# Antibody substitutions against a DUF1491 family protein

The target is a DUF1491 family protein from Hyphomicrobiales.

Target sequence: MRLKSAIFVSALLRRAQVEGAYGVVVRRGSEEAGAIFVKASRLDGTAALYGPAPQSAFDEGAPGDRLFSVLVEPGRPEADADARIARELKFDPDIFVVEIEDRDGRHFLDLAKE

Starting antibody Fv, with heavy (H:) and light (L:) chains each numbered sequentially: VH: QVQLVQSGAEVKKPGSSVKVSCKASGGTILFFELSWVRQAPGQGLEWMGSIFPMQDTENYAQKFQGRVTITADESTSTAYMELSSLRSEDTAVYYCARMGIRNIRHWGQGTLVTVSS VL: DIQMTQSPSSVSASVGDRVTITCRASQGIENNLNWYQQKPGKAPKLLIYAADDLASGVPSRFSGSGSGTDFTLTISSLQPEDFATYYCQQAVSSITFGQGTKVEIK

This is the structural model for those sequences.
């Protein structure tokens, strides 16, 4: 059973803070089950975007884990991540949008196997 | 990279208002906080207020409360700062600035507003 | 309403000198302190965030230190392009800046 989205986001931001990164909830989504999108900004004008992994990736994770996939590769202009977020918001207004700022681009997520 | 491009210099009379624009080219203003900061000639930097369009929030420095209005037009990716009841001490360069979480990441080029009778 | 006090207000220095600028907050701000460089006619540029982290592209001769109320910006070996005005800024509540420190050619 997965954590509620709001609880997962709170834990993620706490972990980022402990590791010396900065995080903020840009947009709150549905607290129970809103899809979570994380923009990892590097403070140099680049950012990556991570979102829910495809359903096929869940067979590789432990039950209750949230896995993420790369939607916008690290090193791309921040505007690319923002444009993708805007499209996701148009499709589903219940998503969470989270930003983590870190000079090394750390995101603190578990990524799905490619 | 997102660039912040501001409207041109203005000369105003005391008691009037000024509205300065700040356009984000190459991106959107929806997902970040945007601040206005001014600098009088030979003086330091003074924060005036901010807007965060996605969060539908605005904050104003107490000194400017009641005289400044900050707005955003998401369709044109443009923010505006309007300062009313202008005085000669409002002569300054006005900057818009893209906020990071705990810092200012990018600054516009500045707009000189001169208030003289 | 956190006040930021910089010292000195100006420094006259030569290329190669070590320059130290201090910033004091009126109350504790942990490491929520940024430094900016501003050249005449230009917008400010971020140098240091979180008291001691260099912004992207900033030369290693710049360093920051401090926590709580007392903070320092150091330029280890001044270069010609470093003659500018430097500002500290707290990011805890309602952004406030120090009054600036001008670094001039001796």
């Amino acid at each position: 059973m997965r954590l509620k989205s709001a609880i997962f986001v709170s834990a993620l931001l706490r972990r980022a803070q402990v590791e010396g990164a900065y995080g903020v909830v840009v947009r709150r989504g549905s607290e129970e089950a809103g899809a979570i999108f994380v923009k990892a900004s590097r403070l140099d004008g680049t950012a990556a975007l991570y979102g829910p992994a495809p359903q096929s990736a869940f067979d590789e994770g432990a039950p209750g884990d949230r896995l993420f996939s790369v939607l916008v590769e690290p090193g791309r202009p921040e505007a690319d991540a923002d444009a993708r977020i805007a499209r996701e918001l148009k499709f589903d207004p219940d998503i969470f949008v989270v930003e983590i700022e870190d000079r090394d681009g750390r995101h603190f997520l578990d990524l799905a196997k490619e | 990279q997102v660039q912040l491009v501001q409207s041109g210099a203005e000369v105003k009379k005391p008691g009037s208002s000024v509205k300065v624009s700040c356009k984000a080219s190459g991106g959107t203003i929806l997902f970040f906080e945007l601040s206005w900061v001014r600098q009088a000639p030979g003086q330091g930097l003074e924060w005036m207020g901010s807007i965060f369009p996605m969060q539908d929030t605005e904050n104003y420095a107490q000194k400017f409360q009641g005289r400044v209005t900050i707005t955003a037009d998401e369709s044109t990716s443009t923010a505006y700062m309007e300062l009313s009841s202008l005085r000669s001490e409002d002569t300054a360069v006005y900057y818009c600035a893209r906020m990071g979480i705990r810092n200012i990441r990018h600054w516009g080029q500045g707009t000189l507003v001169t208030v003289s009778s | 309403d956190i006040q930021m006090t910089q010292s000195p207000s100006s420094v006259s220095a030569s290329v190669g000198d070590r320059v130290t600028i201090t910033c004091r907050a009126s109350q504790g701000i942990e490491n929520n302190l940024n430094w900016y460089q501003q050249k005449p006619g230009k917008a400010p540029k971020l140098l240091i965030y979180a008291a001691d982290d260099l912004a992207s592209g900033v030369p290693s001769r710049f360093s920051g230190s401090g926590s709580g109320t007392d903070f320092t910006l150091t330029i280890s070996s001044l270069q010609p392009e470093d003659f500018a005005t430097y500002y500290c800024q707290q990011a805890v509540s309602s952004i406030t800046f120090g009054q600036g420190t001008k670094v001039e050619i001796k």

All complexes here are computer models, and the binding outcomes drawn from them are predictions rather than measurements.

## H:p.Phe31Met/L:p.Asp53Tyr

Q: What happens with methionine in CDR-H1 and tyrosine in CDR-L2?

A: The predicted effect is about neutral, so the starting design remains the incumbent, the best so far. H:Phe31 lies against a target helix at Asp82, Ile85, Ala86 and Leu89 (target residues carry no prefix). Methionine retains only Asp82 and Ile85. L:Tyr53 rests against Arg103, replacing the aspartate's salt bridge. Elsewhere, H:Arg98 gains a salt bridge to Asp82 amid other shifts, so gains and losses may cancel.

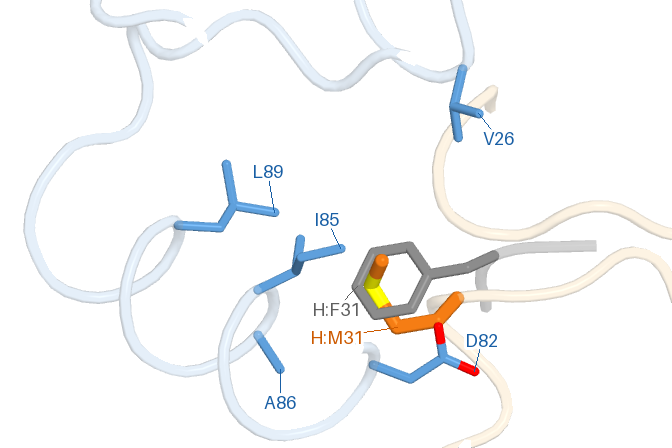
H:p.Phe31Met beside Val26, Asp82, Ile85, Ala86 and Leu89, with the old side chain gray, the new one orange and target residues blue. Each close-up shows one of several predicted models, with close polar atoms joined by dashes; the text goes by what most predictions agree on, which may be fewer bonds.

## H:p.Arg98Ile

Q: How does isoleucine compare with this CDR-H3 arginine?

A: Its predicted effect is strongly negative. H:Arg98 forms a salt bridge with the helix residue Glu78, despite lying near the like-charged Lys39. The mutant has no reliable modeled pose, which suggests that the bridge is worth more than any repulsion costs.

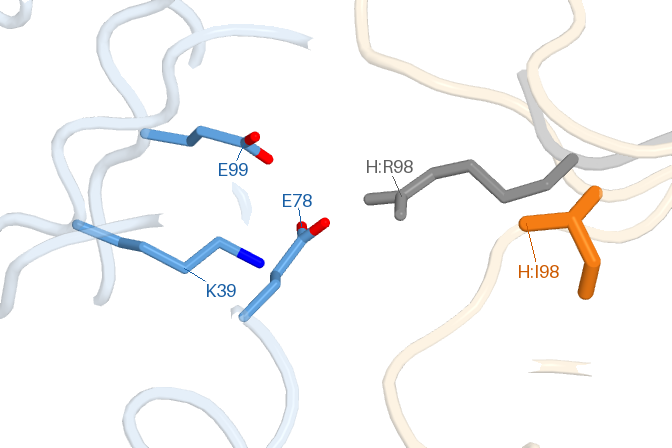
H:p.Arg98Ile with Lys39, Glu78 and Glu99.

## H:p.Phe31Leu/H:p.Met54Ile/H:p.Gly100Gln

Q: What follows from a substitution in each heavy-chain CDR?

A: Together they have a large negative predicted effect. In the incumbent, H:Phe31 covers the helix, H:Met54 lies on the strand residues Val26 and Arg27, and H:Gly100 grazes Glu101. The mutant cannot be placed with confidence, and no single substitution can be blamed from this comparison.

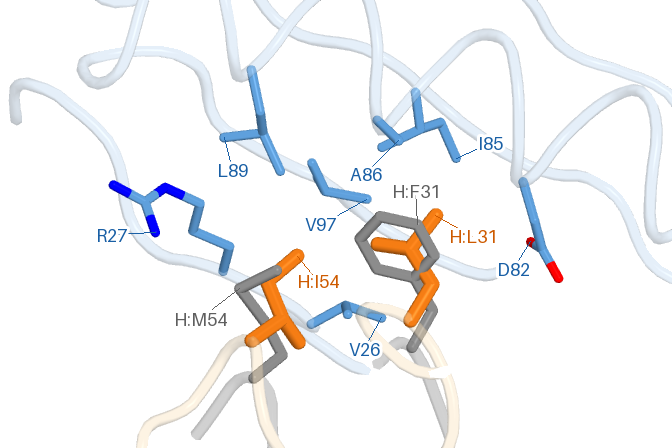
H:p.Phe31Leu and H:p.Met54Ile near Val26, Arg27, Asp82, Ile85 and Leu89.

## H:p.Gly100Arg

Q: What does arginine do in place of the CDR-H3 glycine?

A: The effect on predicted binding is sharply negative, and no dependable pose emerges. A positive charge near the target's Glu101 might seem attractive, but glycine takes up little room and allows unusual backbone angles. The loop may need either property.

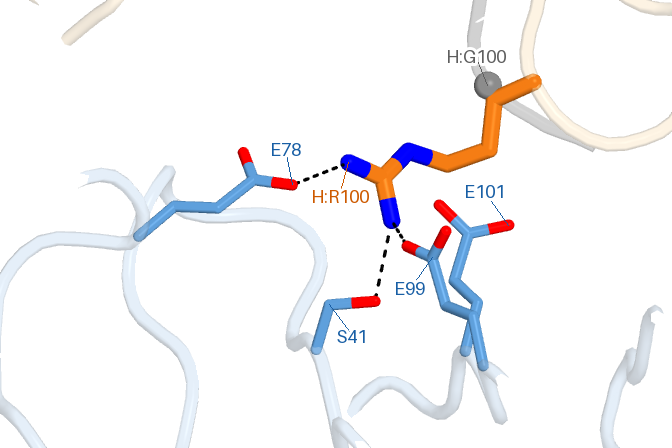
H:p.Gly100Arg with Ser41, Glu78, Glu99 and Glu101.

## H:p.Gly27Glu/L:p.Asp53Ala/L:p.Ser56Lys

Q: How does this redistribution of charge across CDR-H1 and CDR-L2 fare?

A: The predicted effect is negative. Before the change, H:Gly27 brushes Ala79, L:Asp53 pairs with Arg103, and L:Ser56 sits against Asp44. Lysine could in principle complement Asp44, but the mutant's placement is too uncertain to show new contacts or explain the decline.

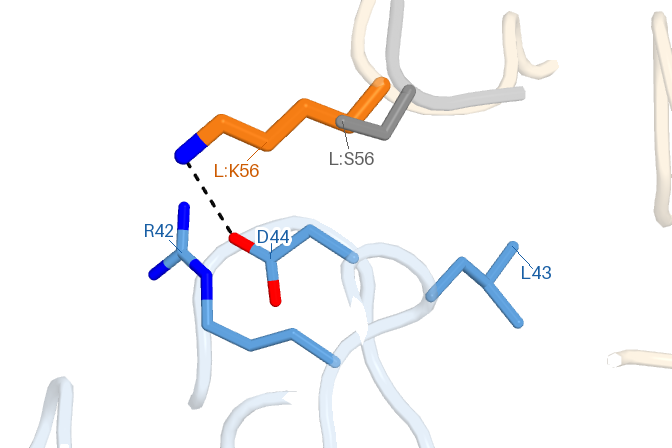
L:p.Ser56Lys beside Arg42, Leu43 and Asp44.

## H:p.Gly26Lys/H:p.Asn103Arg/H:p.Arg105Pro

Q: What comes of introducing lysine in CDR-H1, and arginine and proline in CDR-H3?

A: A strongly negative effect is predicted, with no trustworthy pose. H:Gly26 only skims Ala79, and H:Asn103 only skims Leu43 and Glu101. H:Arg105, however, lies on Leu43 and forms salt bridges with Glu78, Glu99 and Glu101. Proline removes that charge and constrains the backbone, making it a plausible but unproven cause.

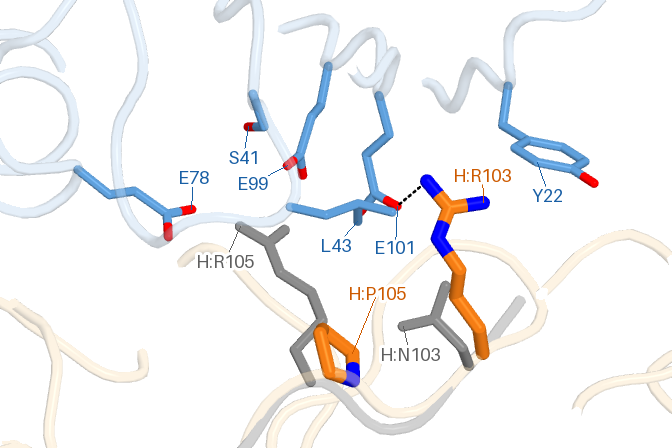
H:p.Arg105Pro and H:p.Asn103Arg among Tyr22, Leu43, Glu78, Glu99 and Glu101.

## L:p.Asp53Arg

Q: What does reversing this CDR-L2 charge do?

A: The predicted effect is positive, and the mutant becomes the incumbent. The salt bridge to the target's Arg103 disappears. Instead, L:Arg53 lies against the loop residue Gly20 and hydrogen-bonds to its backbone, although the like-charged Arg106 is close. Arginine's reach and hydrogen-bond donors appear to suit this loop well enough to offset both drawbacks.

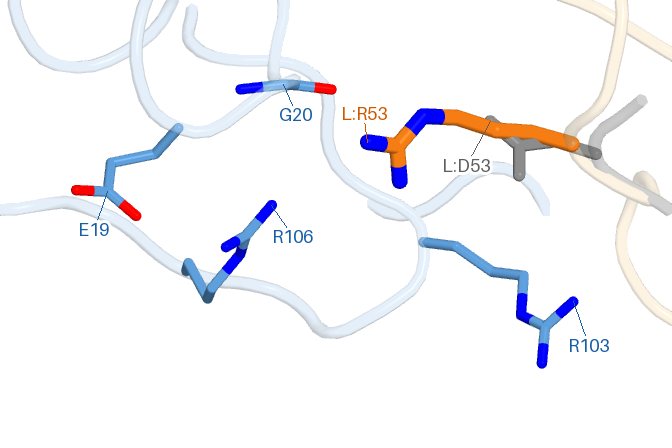
L:p.Asp53Arg with Glu19, Gly20, Arg103 and Arg106.

## H:p.Phe52Leu/H:p.Arg102Lys/L:p.Asn31Asp

Q: How do these chemically modest exchanges compare with the incumbent?

A: Their combined predicted effect is negative. H:Lys102 lies on Tyr22 as arginine did, and L:Asp31, like asparagine, hardly reaches it. The visible difference is at Val26: H:Leu52 fails to maintain the phenylalanine's contact, and H:Phe31 loses the one it has there in the incumbent. Thinner coverage of this hydrophobic strand residue may contribute.

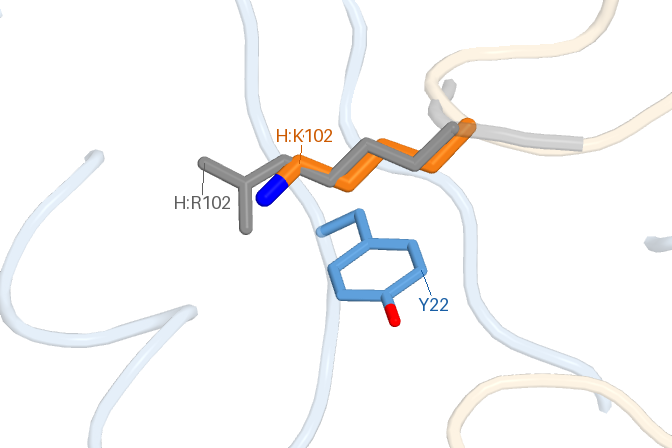
H:p.Arg102Lys beside Tyr22.

## H:p.Gly100Gln

Q: What does glutamine at this position do on its own?

A: The prediction is a large negative effect. Glycine's light touch on Glu101 gives way to a complex that cannot be modeled reliably. Since neutral glutamine and charged arginine both fare poorly, size or backbone shape is a likelier explanation than charge.

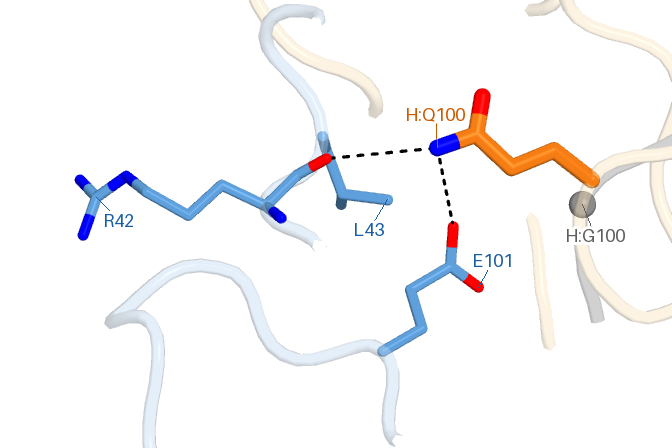
H:p.Gly100Gln with Arg42, Leu43 and Glu101.

## H:p.Phe31Trp

Q: How does a larger aromatic ring fare against the helix?

A: Its predicted effect is heavily negative, leaving the pose unresolved. In the incumbent, H:Phe31 spans Val26 on the strand and Asp82, Ile85, Ala86 and Leu89 on the helix. Tryptophan may be too bulky for a site that tolerated flexible methionine in an earlier pair of substitutions.

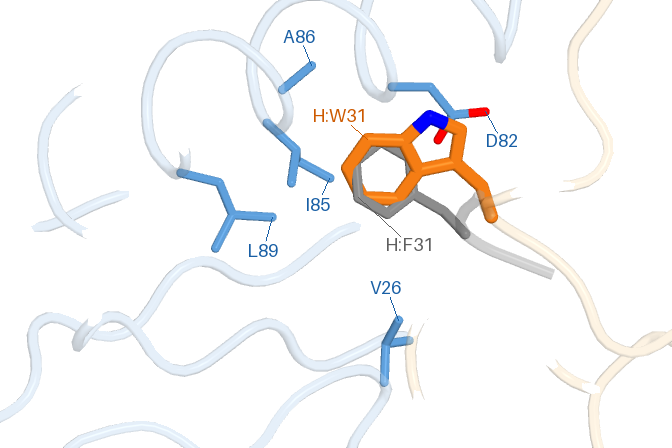
H:p.Phe31Trp amid Val26, Asp82, Ile85, Ala86 and Leu89.

## H:p.Arg102Lys/H:p.Asn103Lys

Q: What do adjacent lysines in CDR-H3 produce?

A: A positive predicted effect, and both pass into the new incumbent. H:Lys102 preserves the contact with Tyr22. H:Lys103 replaces asparagine's hydrogen bond to Glu101 with a salt bridge and also lies against Tyr22. Lysine's hydrocarbon stem and charged tip suit such an aromatic and acidic pair, though neither substitution is tested alone. The gain comes despite losing H:Arg105's bridge to Glu101, H:Ile101's contact with Glu99 and L:Asn32's hydrogen bond to Tyr22.

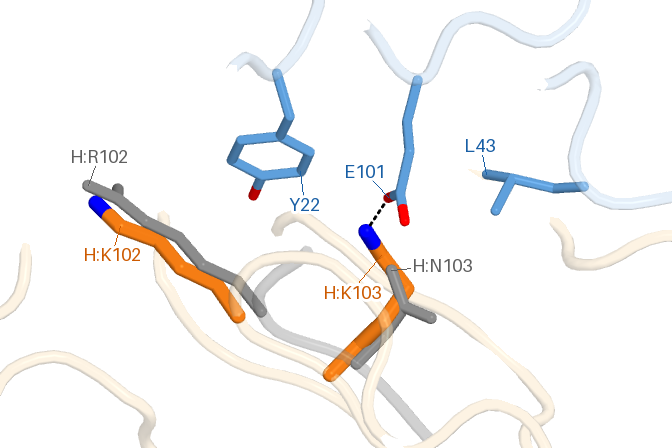
H:p.Asn103Lys and H:p.Arg102Lys with Tyr22, Leu43 and Glu101.

## H:p.Gly100Asp/H:p.Arg105His/L:p.Arg53His

Q: What happens when aspartate enters CDR-H3 and histidine replaces an arginine in each chain?

A: The predicted effect is steeply negative. H:Asp100 touches Leu43 but brings its negative charge near Glu101. H:His105 keeps Leu43 and loses the salt bridge to Glu78. L:His53 trades the Gly20 hydrogen bond for contact with Arg103, while L:Leu54's backbone bond to Arg103 and L:Ser56's contact with Asp44 vanish. A less positive CDR-H3 probably matches this acidic surface poorly, but the causes cannot be separated.

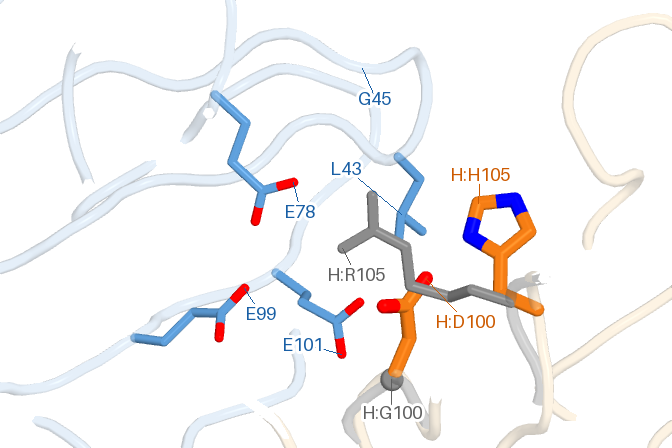
H:p.Arg105His and H:p.Gly100Asp near Leu43, Glu78, Glu99 and Glu101.

## H:p.Phe31Leu/H:p.Gln55Ile/H:p.Lys102Arg

Q: What results from aliphatic residues in CDR-H1 and CDR-H2, with arginine restored in CDR-H3?

A: This mutant has a strongly negative predicted effect. H:Leu31 retains Asp82 and Ile85 but lets go of Val26, Ala86 and Leu89. H:Ile55 merely grazes Val26, and its side chain cannot make glutamine's hydrogen bond to the Val25 backbone. H:Arg102 does not hold Tyr22. New salt bridges, H:Arg98 to Asp82 and H:Arg105 to Glu101, apparently fail to compensate. Methionine showed similarly reduced helix contact in a neutral mutant, so that loss alone is an insufficient explanation.

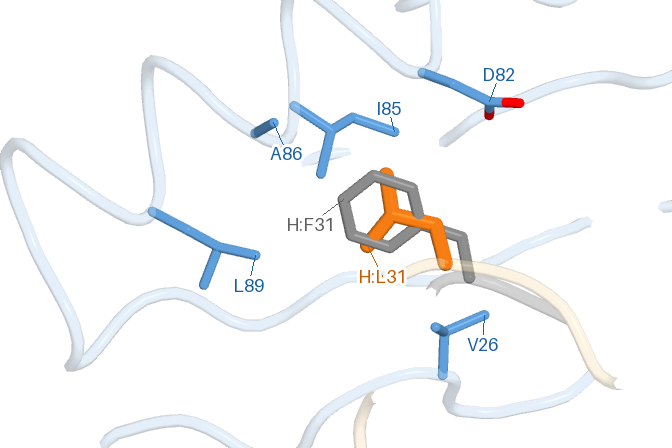
H:p.Phe31Leu with Val26, Asp82, Ile85, Ala86 and Leu89.

## H:p.Thr28Val

Q: What does exchanging a hydroxyl for a methyl group do in CDR-H1?

A: The predicted effect is negative. H:Thr28 has no persistent target contact, whereas valine rests against Asp82. A nonpolar group offers a carboxylate no hydrogen bond, but the contacts do not clearly account for the decline.

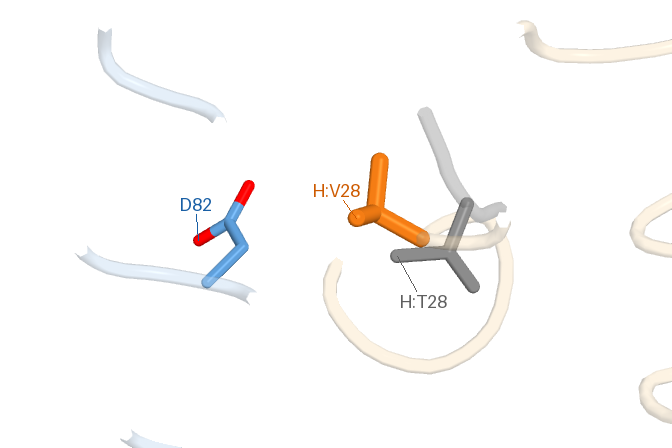
H:p.Thr28Val beside Asp82.

## H:p.Thr28Val/L:p.Ala55Glu

Q: How does that valine fare alongside a glutamate in CDR-L2?

A: For the pair, the predicted effect is strongly negative. Neither original residue contacts the target steadily, and here H:Val28 does not either. L:Glu55 just reaches Leu43 and Arg103, while L:Tyr49 loses Leu43 and L:Ser56 loses Asp44. Glutamate may disturb the light chain's fit against this target loop.

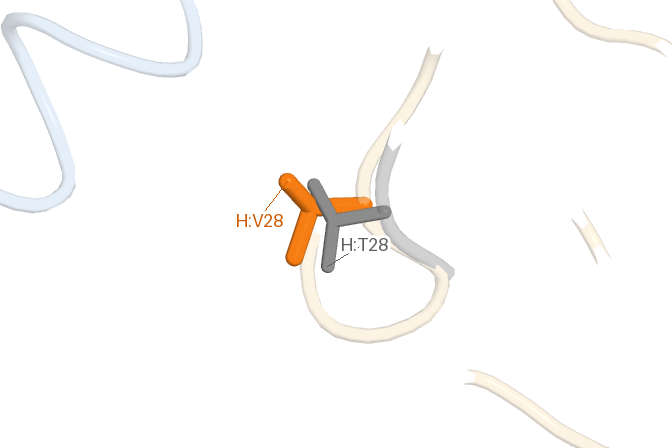
H:p.Thr28Val, with no target residue near enough to draw.

## H:p.Phe31Leu/H:p.Gly100Gln

Q: What do leucine in CDR-H1 and glutamine in CDR-H3 do as a pair?

A: A large negative effect is predicted. The incumbent's H:Phe31 bridges strand and helix, and its H:Gly100 skims Glu101, but the mutant settles into no credible pose. Glutamine alone did comparable harm earlier, so this says little about leucine.

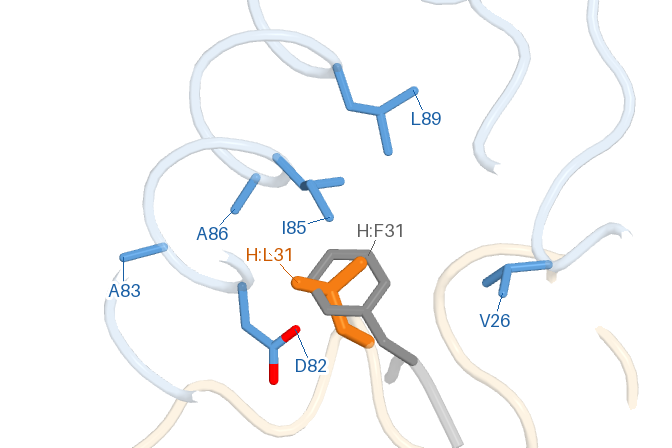
H:p.Phe31Leu near Val26, Asp82, Ala83, Ile85, Ala86 and Leu89.

## H:p.Thr28Val/H:p.Phe32Leu/H:p.Met54Ile

Q: What happens when the valine is joined by leucine in CDR-H1 and isoleucine in CDR-H2?

A: The predicted effect is positive, and all three substitutions are kept. H:Val28 meets Asp82, while H:Leu32, like phenylalanine, makes no lasting target contact. H:Ile54 keeps Val26 and Arg27 but lacks methionine's contact with Leu89. H:Gln55 gains a hydrogen bond to the Val26 backbone, while H:Phe52 loses Val26 and L:Ser56 loses Asp44. Valine alone was unfavorable, so its companions presumably matter, perhaps by reshaping the loops. The contacts leave the gain largely unexplained.

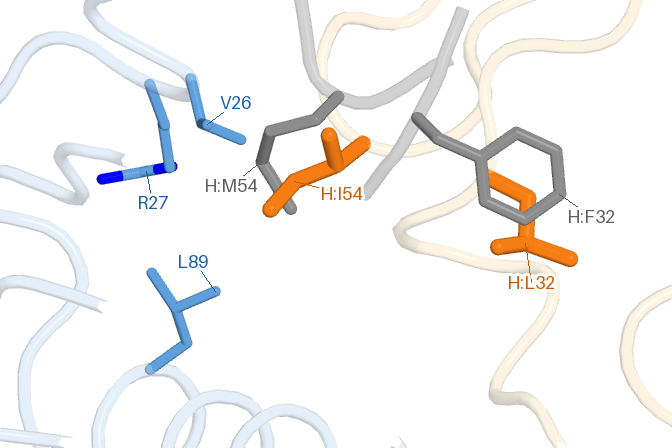
H:p.Met54Ile and H:p.Phe32Leu with Val26, Arg27 and Leu89.

## The best design

This last mutant is the best overall, with a confidently modeled interface and a large positive predicted effect relative to the start. It carries H:p.Thr28Val/H:p.Phe32Leu/H:p.Met54Ile/H:p.Arg102Lys/H:p.Asn103Lys/L:p.Asp53Arg.

Final sequences: VH: QVQLVQSGAEVKKPGSSVKVSCKASGGVILFLELSWVRQAPGQGLEWMGSIFPIQDTENYAQKFQGRVTITADESTSTAYMELSSLRSEDTAVYYCARMGIKKIRHWGQGTLVTVSS VL: DIQMTQSPSSVSASVGDRVTITCRASQGIENNLNWYQQKPGKAPKLLIYAADRLASGVPSRFSGSGSGTDFTLTISSLQPEDFATYYCQQAVSSITFGQGTKVEIK

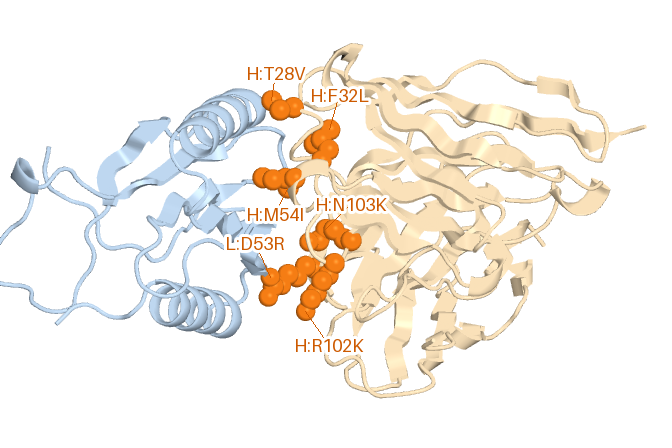
The whole final complex, with the target pale blue, the binder pale orange and side chains that differ from the start as orange spheres.

## What this target wants from a binder

The predictions favor a positively charged CDR-H3 facing the target's glutamates, with H:Arg98 and H:Arg105 at Glu78 and H:Lys103 at Glu101. They also favor glycine at H:100. Hydrocarbon surfaces cover Tyr22, supplied by H:Ile101, L:Ala50 and the stems of H:Lys102 and H:Lys103.

Against the helix from Asp82 to Leu89, the models favor a medium-sized hydrophobic side chain, with H:Phe31 the best-supported choice. The strand at Val26 and Arg27 takes nonpolar contact from H:Ile54 and a backbone hydrogen bond from H:Gln55. On the light chain, the long donor L:Arg53 reaches the Gly20 backbone, and L:Tyr49 covers Leu43.

The predictions argue against enlarging H:Gly100, placing tryptophan at H:31 or replacing H:Arg98 with a nonpolar residue. With less certainty, since these changes come only in combinations, they disfavor replacing H:Arg105 or H:Gln55, leucine at H:31 and glutamate at L:55. Valine at H:28 is favored only together with H:Leu32 and H:Ile54, so an added contact is not in itself a sign of better predicted binding.